# Design review: minibinder variants against an HTH tetR-type domain-containing protein

The target was an HTH tetR-type domain-containing protein from Actinomycetes.

Target sequence: MGRPPVPILSIDRIASAAMDLVTTTGGFTIPELARKLKVSPSSLYNHVSGREQIVELLRERAMSEVALPDTDTERPWAEVVADIMRSYRRSFARYPRLIPLLTAYAVNSSHAFRMYNALAVTLARAGFDAADTLRIITLFDNYVLGSALDLAAPEEPWESGTEVGQELAAALATGTTQPARADDAFEFGLAVVLRGLGEPVA

Starting binder sequence: SSPNEEEARAIYERSRSLYEEVGGEEMRDLLEEIGEAVEPVLADPNNLPALEEARRLLAIMEAHAARALARR

This is the structural model for those sequences.
């Protein structure tokens, strides 16, 4: 009977361990990662060039979960965009603590570029020019990531007290707990943005 | 002091020099990792695993530095 196999260190195992650290503690260091994988720091460097590459592996993993519809389609452009935005949000809603970490680095992920290219193709086909396409992509990027961060917000993001006026109190009383509150706000805003973009400039 | 202590100090000094020349986040990370590897050698010169780790990290740092300088 042979010994049980020892797990082989790989880029996938490094990315998985780093994602676990990010989701539990909000970040990672090379020593923490090495300890979690039970290897030396130098062993990690045999597989990755450093922390920046590991962060990009995490971006790639989250972005690989984004389902991209066929852009060569007869579907209305707003439906295609909505599907992409929901999938993008769903992916990052699983990893809200990853979002601030990613802001430190320029995007260099093939799955991220697949999503942005799908948006650009869809919007161009809908008649948006290049400058507006960039504005719309930027708007949706900010909106989706902000909405995904909302899921990490406190259960009660506004503390009640004497500073809460009558109208705000009435609004807060309609709210539900997470994740339903954040999901409801996201779908409301998505519909508003898409409706606004759908009006032609004559 | 022991030759292992002297080597550990030289490894750290070389890593600081590389960081000063090249800079950047990856070089800073390597400098910090080398410092952590060197410290146990200074406390116990017979800690050969820590010395070997410091040696490997320095080799990695030199390779990174060489690539960064070649791109300039």
């Amino acid at each position: 009977m042979g010994r049980p196999p020892v797990p082989i260190l790989s880029i996938d195992r490094i990315a998985s361990a780093a994602m676990d650290l990010v989701t539990t503690t909000g970040g990672f260091t090379i020593p923490e990662l090495a300890r979690k994988l039970k290897v030396s720091p130098s062993s990690l460097y045999n597989h990755v060039s450093g922390r920046e590459q590991i962060v990009e592996l995490l971006r790639e993993r989250a972005m690989s979960e984004v389902a991209l519809p066929d852009t060569d389609t007869e579907r209305p452009w707003a439906e295609v965009v909505a599907d992409i935005m929901r999938s993008y949000r769903r992916s990052f809603a699983r990893y809200p603590r990853l979002i601030p970490l990613l802001t430190a680095y320029a995007v260099n992920s093939s799955h991220a570029f697949r999503m942005y290219n799908a948006l650009a193709v869809t919007l161009a086909r809908a008649g948006f020019d290049a400058a507006d396409t960039l504005r719309i992509i930027t708007l949706f990027d900010n909106y989706v990531l902000g909405s995904a961060l909302d899921l990490a917000a406190p259960e009660e993001p506004w503390e009640s007290g004497t500073e809460v006026g009558q109208e705000l109190a009435a609004a807060l009383a309609t709210g539900t707990t997470q994740p339903a509150r954040a999901d409801d706000a996201f779908e409301f805003g998505l519909a508003v943005v898409l409706r606004g973009l759908g009006e032609p400039v004559a | 002091s022991s030759p292992n202590e002297e080597e550990a100090r030289a490894i750290y000094e070389r890593s600081r020099s590389l960081y000063e020349e090249v800079g950047g986040e990856e070089m800073r990370d390597l400098l910090e990792e080398i410092g952590e590897a060197v410290e146990p050698v200074l406390a116990d010169p017979n800690n050969l695993p820590a010395l070997e780790e410091a040696r490997r990290l320095l080799a990695i740092m030199e390779a990174h530095a060489a690539r960064a300088l070649a791109r300039r």

All structures and binding changes described here were predicted by computation, not measured.

## L57F/I60V

With L57F/I60V, the variant ranked below the starting design in predicted binding. Both replacements lay in binder helix 3, where a leucine became a bulkier aromatic residue and an isoleucine lost a methyl group. Neither design could be placed reliably on the target, so contacts could not explain the decline, and the effects of the two replacements could not be separated. The starting design remained the incumbent.

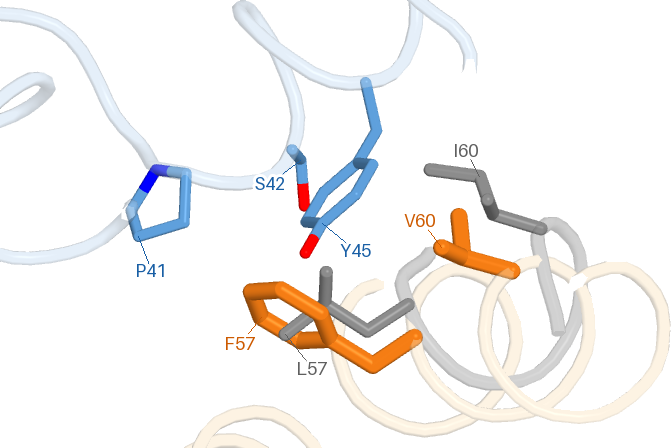
Binder replacements L57F/I60V with target P41, S42 and Y45, with old side chains in gray, new ones in orange and target residues in blue. These views use one predicted model apiece and draw its polar contacts as dashes; only those that persist from model to model count as bonds in the text.

## E53S

After E53S, recognition of the target was predicted to deteriorate. Serine shortened this helix 3 side chain and removed its negative charge. Either reach or charge might have mattered, but there was no dependable pose before or after to show a lost contact. The incumbent kept E53.

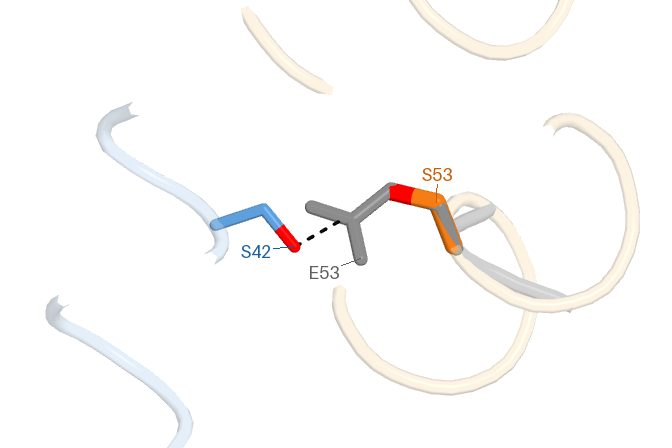
E53S with target S42, the old binder laid onto the new pose.

## L30F/E53K

The computed change in binding for L30F/E53K was a decrease. This variant put an aromatic ring in place of a leucine in binder helix 2 and reversed a charge in helix 3. Its placement on the target was uncertain, like the incumbent's, and neither replacement could be blamed alone. Both were dropped.

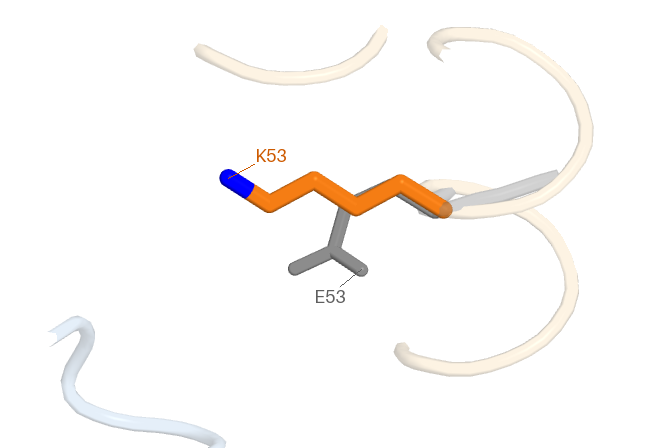
E53K, with the old binder laid onto the new pose and no target residue close enough to draw.

## E33K

Carrying E33K, the binder was expected to bind the target less readily. The side chain in helix 2 stayed long and flexible but switched from negative to positive. A positive charge may have suited the site poorly, although neither complex was defined well enough to show why. The starting design stayed in place.

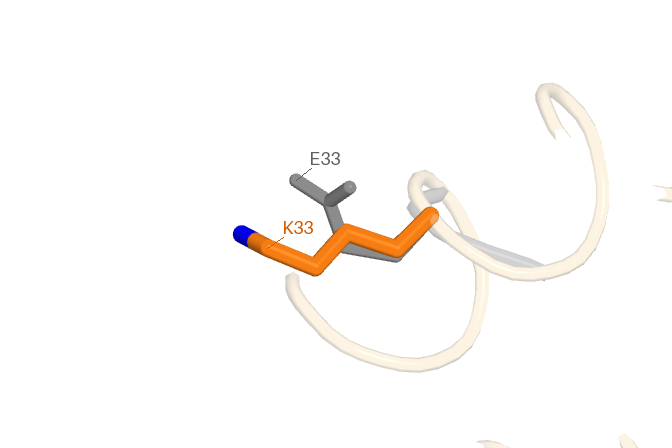
E33K, with the old binder superimposed on the new pose and no target residue near enough to appear.

## D29Y/L30A

With D29Y/L30A, the binder ranked below the incumbent in modelled binding. At neighbouring positions in helix 2, a short acid became a large aromatic residue and a leucine lost most of its hydrophobic surface. No trustworthy pose was available to tie the loss to either change, and the pair was set aside.

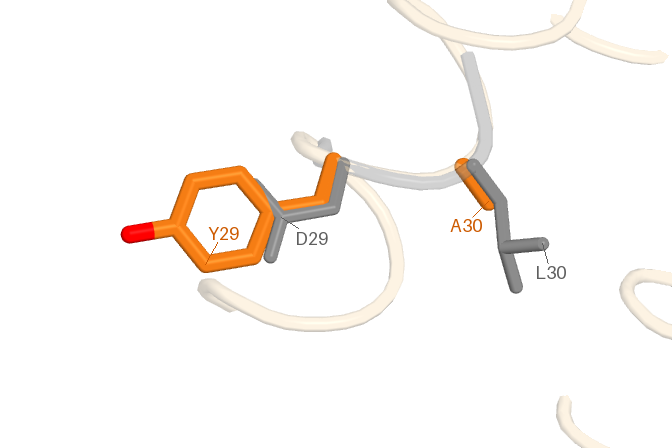
D29Y/L30A, with the old binder laid onto the new pose and no target residue within drawing distance.

## H64Y

Once H64Y was made, predicted recognition of the target improved greatly. Tyrosine put a larger aromatic side chain in helix 3, and the binder now adopted a well-defined pose. Yet Y64 itself made no persistent contact with the target, so direct contacts did not explain the gain. The ring may have helped the binder's own helices settle into a suitable arrangement, but that was only an inference. This variant became the incumbent.

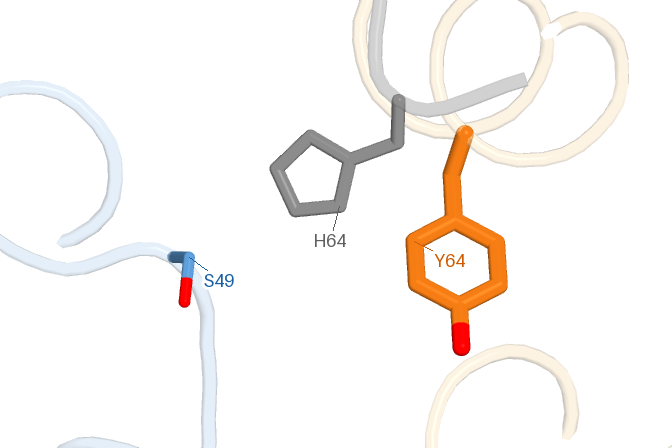
Binder replacement H64Y with target S49.

## L48E/R56K

For L48E/R56K, the predicted change was an increase in binding. Both positions belonged to binder helix 3. Position 48 had no lasting contact with the target as either leucine or glutamate. Binder R56 had rested against target S42 and hydrogen-bonded to it, whereas K56 kept only the packing.

The variant therefore advanced despite losing a hydrogen bond, and the contacts left the result unexplained. Glutamate may have suited a position outside the interface better than leucine, or the slimmer lysine may have fitted more easily beside target S42. Neither was tested alone, and both joined H64Y in the new incumbent.

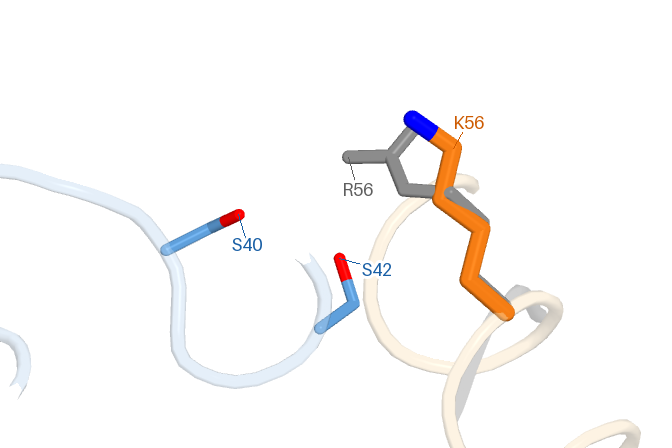
Binder replacement R56K with target S40 and S42.

## L30E/E53R

With L30E/E53R in place, the binder was predicted to bind far less readily. In the incumbent, L30 of helix 2 lay against the ring of target Y45. Binder E53 in helix 3 packed against target S42 and formed hydrogen bonds to S40 and S42, including the S42 backbone.

The variant no longer had a reliable pose. It placed a charge where a hydrophobic side chain had met an aromatic ring, and it exchanged a hydrogen-bond acceptor for a bulky, positively charged donor. Either change could plausibly have disrupted the interface, and neither was kept.

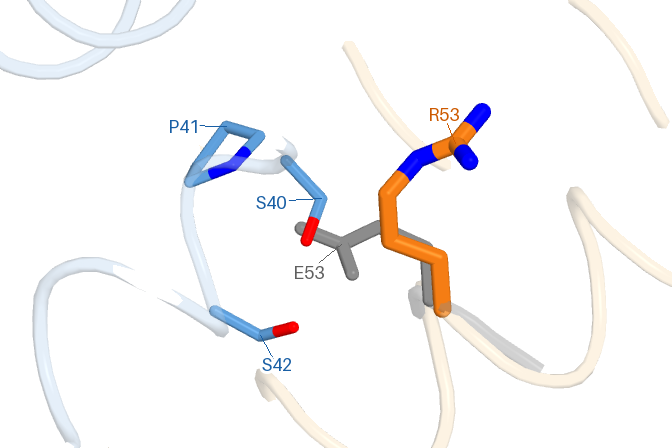
E53R with target S40, P41 and S42, the variant laid onto the earlier design's pose.

## E26N

E26N ranked roughly alongside the incumbent in predicted binding. Binder E26, in helix 2, had packed against target G50 and accepted a hydrogen bond from the backbone of R51. The shorter, neutral asparagine only grazed target S49, G50, R51 and E52. Loosening these contacts cost little, which suggested that a compact polar residue was tolerated and that the charge was not essential in this background. The incumbent retained E26.

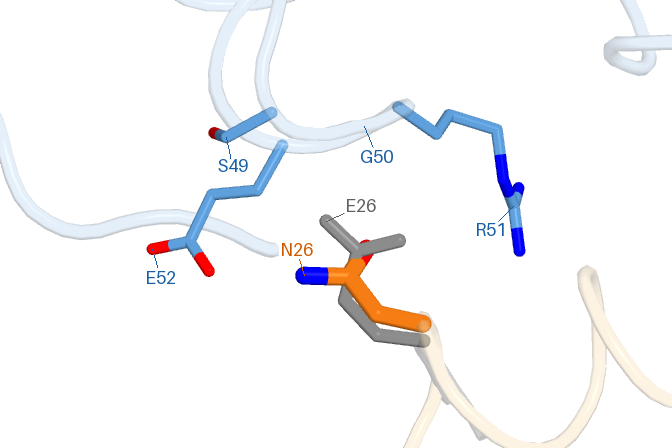
Binder replacement E26N with target S49, G50, R51 and E52.

## I60S

Following I60S, modelled recognition of the target deteriorated sharply. Binder I60 had reached from helix 3 to pack against target S42 and Y45. With serine there, the binder's position on the target became uncertain. A small polar side chain probably could not fill the space or cover the tyrosine ring as isoleucine had. The earlier decline with L57F/I60V was consistent with a need for hydrophobic bulk here, though it did not isolate the valine. I60 was retained.

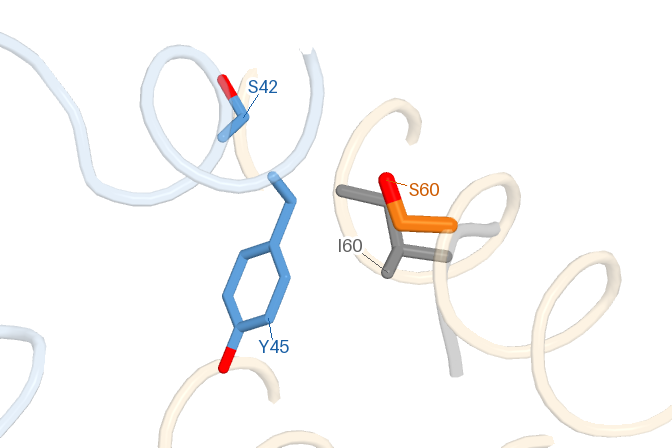
Binder replacement I60S with target S42 and Y45.

## E33L

The computed effect of E33L was an increase in binding. In helix 2, binder E33 had lain against target I30, P31 and Y45 and hydrogen-bonded to Y45. Leucine kept the contacts with I30 and P31, left Y45 and reached P41. This largely nonpolar patch probably suited a hydrocarbon side chain better than a charged one, a reading that also fitted the decline with E33K.

Other contacts shifted too. Binder E26 took up a hydrogen bond to target Y45 and packed against R51, while binder D29 gained contact with target T29. Hydrogen bonds from binder E25 to target Y105 and from binder E53 to target S40 disappeared, as did the packing of binder E36 against target P31. The gain may thus have reflected a small resettling of the whole interface. E33L was carried forward in the new incumbent.

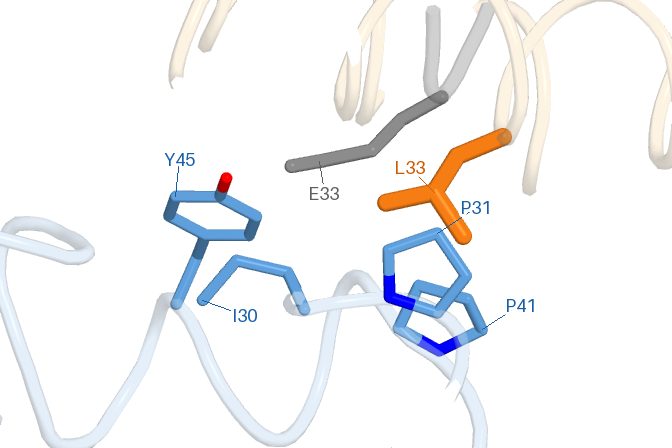
Binder replacement E33L with target I30, P31, P41 and Y45.

## E26H

Bearing E26H, the binder was expected to engage the target much less readily. By this stage, binder E26 hydrogen-bonded to target Y45 and the backbone of R51, and packed against G50 and R51. Histidine merely leaned on Y45. One turn along helix 2, binder D29 also lost its packing against target T29 and I30 and its hydrogen bond to the I30 backbone.

Because neutral asparagine had been tolerated, loss of charge alone was a doubtful explanation, and the bulky, rigid ring may have displaced this part of the helix. However, E26N preceded E33L, so the glutamate might have become more important since then.

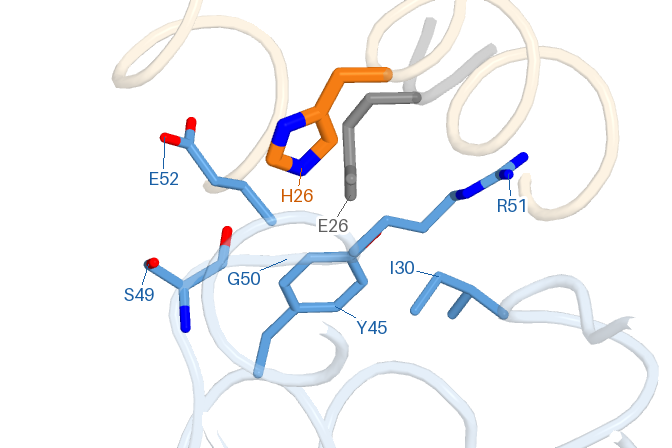
Binder replacement E26H with target I30, Y45, S49, G50, R51 and E52.

## K56Q

With K56Q, the binder ranked about level with the incumbent in computed binding. Glutamine preserved the packing of this helix 3 position against target S42 and added a hydrogen bond to it. Taken with the earlier loss of arginine's hydrogen bond, this suggested that neither that bond nor a positive charge was decisive here. K56 stayed.

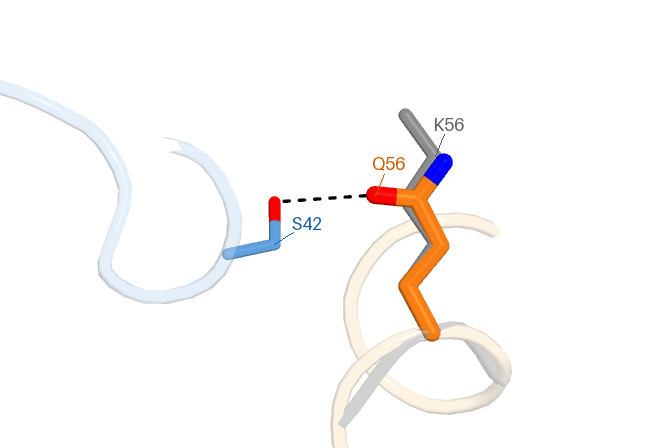
Binder replacement K56Q with target S42.

## E53K

When E53K was made alone, predicted recognition of the target fell steeply. Binder E53 had packed against target S42 and hydrogen-bonded to both its side chain and its backbone, whereas lysine held no stable target contact. A carboxylate can accept hydrogen bonds from hydroxyl and backbone amide groups, which a charged lysine cannot. A need for an acceptor with enough reach would also fit the declines with E53S and with the pairs containing E53K or E53R.

The disturbance spread from helix 3 to helix 2. Binder E32 lost contact with target P31, binder L33 with target I30, and binder E36 lost its salt bridge to target R35. New packing of binder E26 against target Y45 did not appear to compensate, and the incumbent stood.

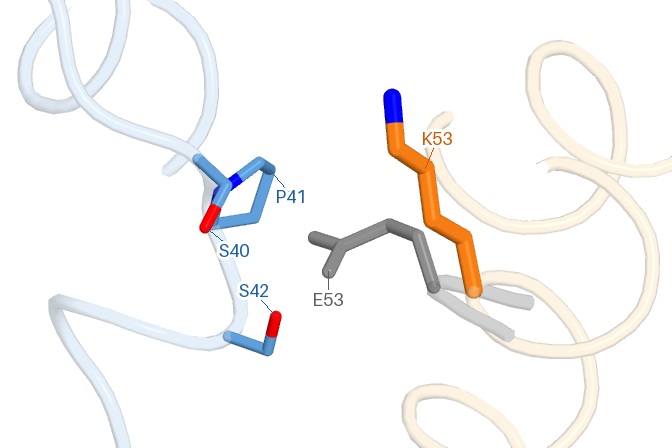
Binder replacement E53K with target S40, P41 and S42.

## E25P/N46D

Carrying E25P/N46D, the binder was predicted to bind much as before. Proline at position 25 in helix 2 still packed against target R51 but could not keep the glutamate's salt bridge. Binder D29 formed a salt bridge with R51 instead, which may have offset the loss. Position 46, in a binder loop, made no sustained target contact in either form. Neither replacement was adopted.

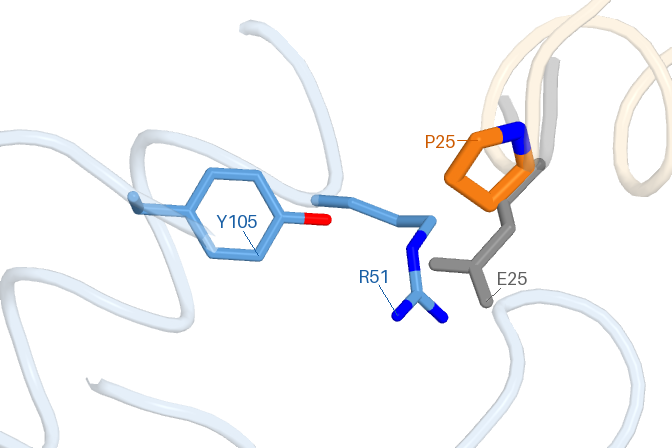
Binder replacement E25P with target R51 and Y105.

## E33L/L48E/R56K/H64Y

The best design overall combined E33L/L48E/R56K/H64Y. It ranked far above the starting design in predicted binding, and its interface was modelled with confidence.

Final binder sequence: SSPNEEEARAIYERSRSLYEEVGGEEMRDLLELIGEAVEPVLADPNNEPALEEARKLLAIMEAYAARALARR

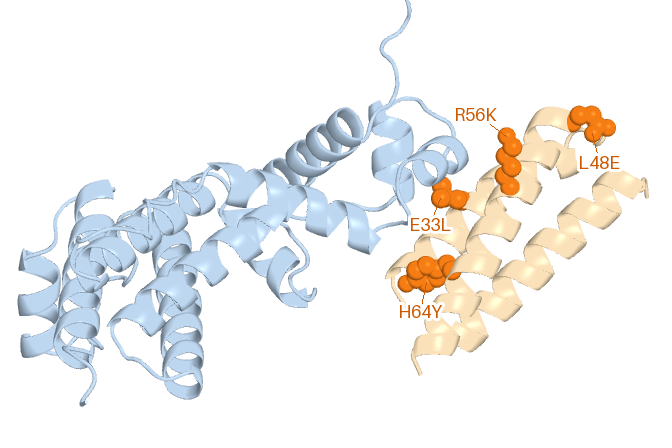
The whole final complex, with the target in pale blue, the binder in pale orange and side chains that differ from the start as orange spheres.

## What the predictions favored

The predictions favored a hydrophobic centre shared between binder helices 2 and 3. Binder L30 and I60 covered target Y45, L33 met target I30, P31 and P41, and L57 lay against target P41 and S42. Sizeable aliphatic side chains were preferred, with the clearest evidence at positions 33 and 60, since 30 and 57 were changed only in paired replacements.

Around that centre, the models favored hydrogen-bond acceptors, above all binder E53 at target S42. Binder E26 engaged target Y45 and the R51 backbone, and binder D29 engaged the target I30 backbone. Salt bridges joined binder E25, E36 and R71 to target R51, R35 and E52, respectively, although the first appeared replaceable and the others were not tested directly. Binder position 56 accepted lysine or glutamine, and tyrosine was strongly preferred to histidine at 64 despite lacking a persistent target contact.

In the binder, the predictions argued against a short or positive residue at 53, a small polar one at 60, a charge at 33, histidine at 26 and, less certainly, departures from leucine at 30 and 57.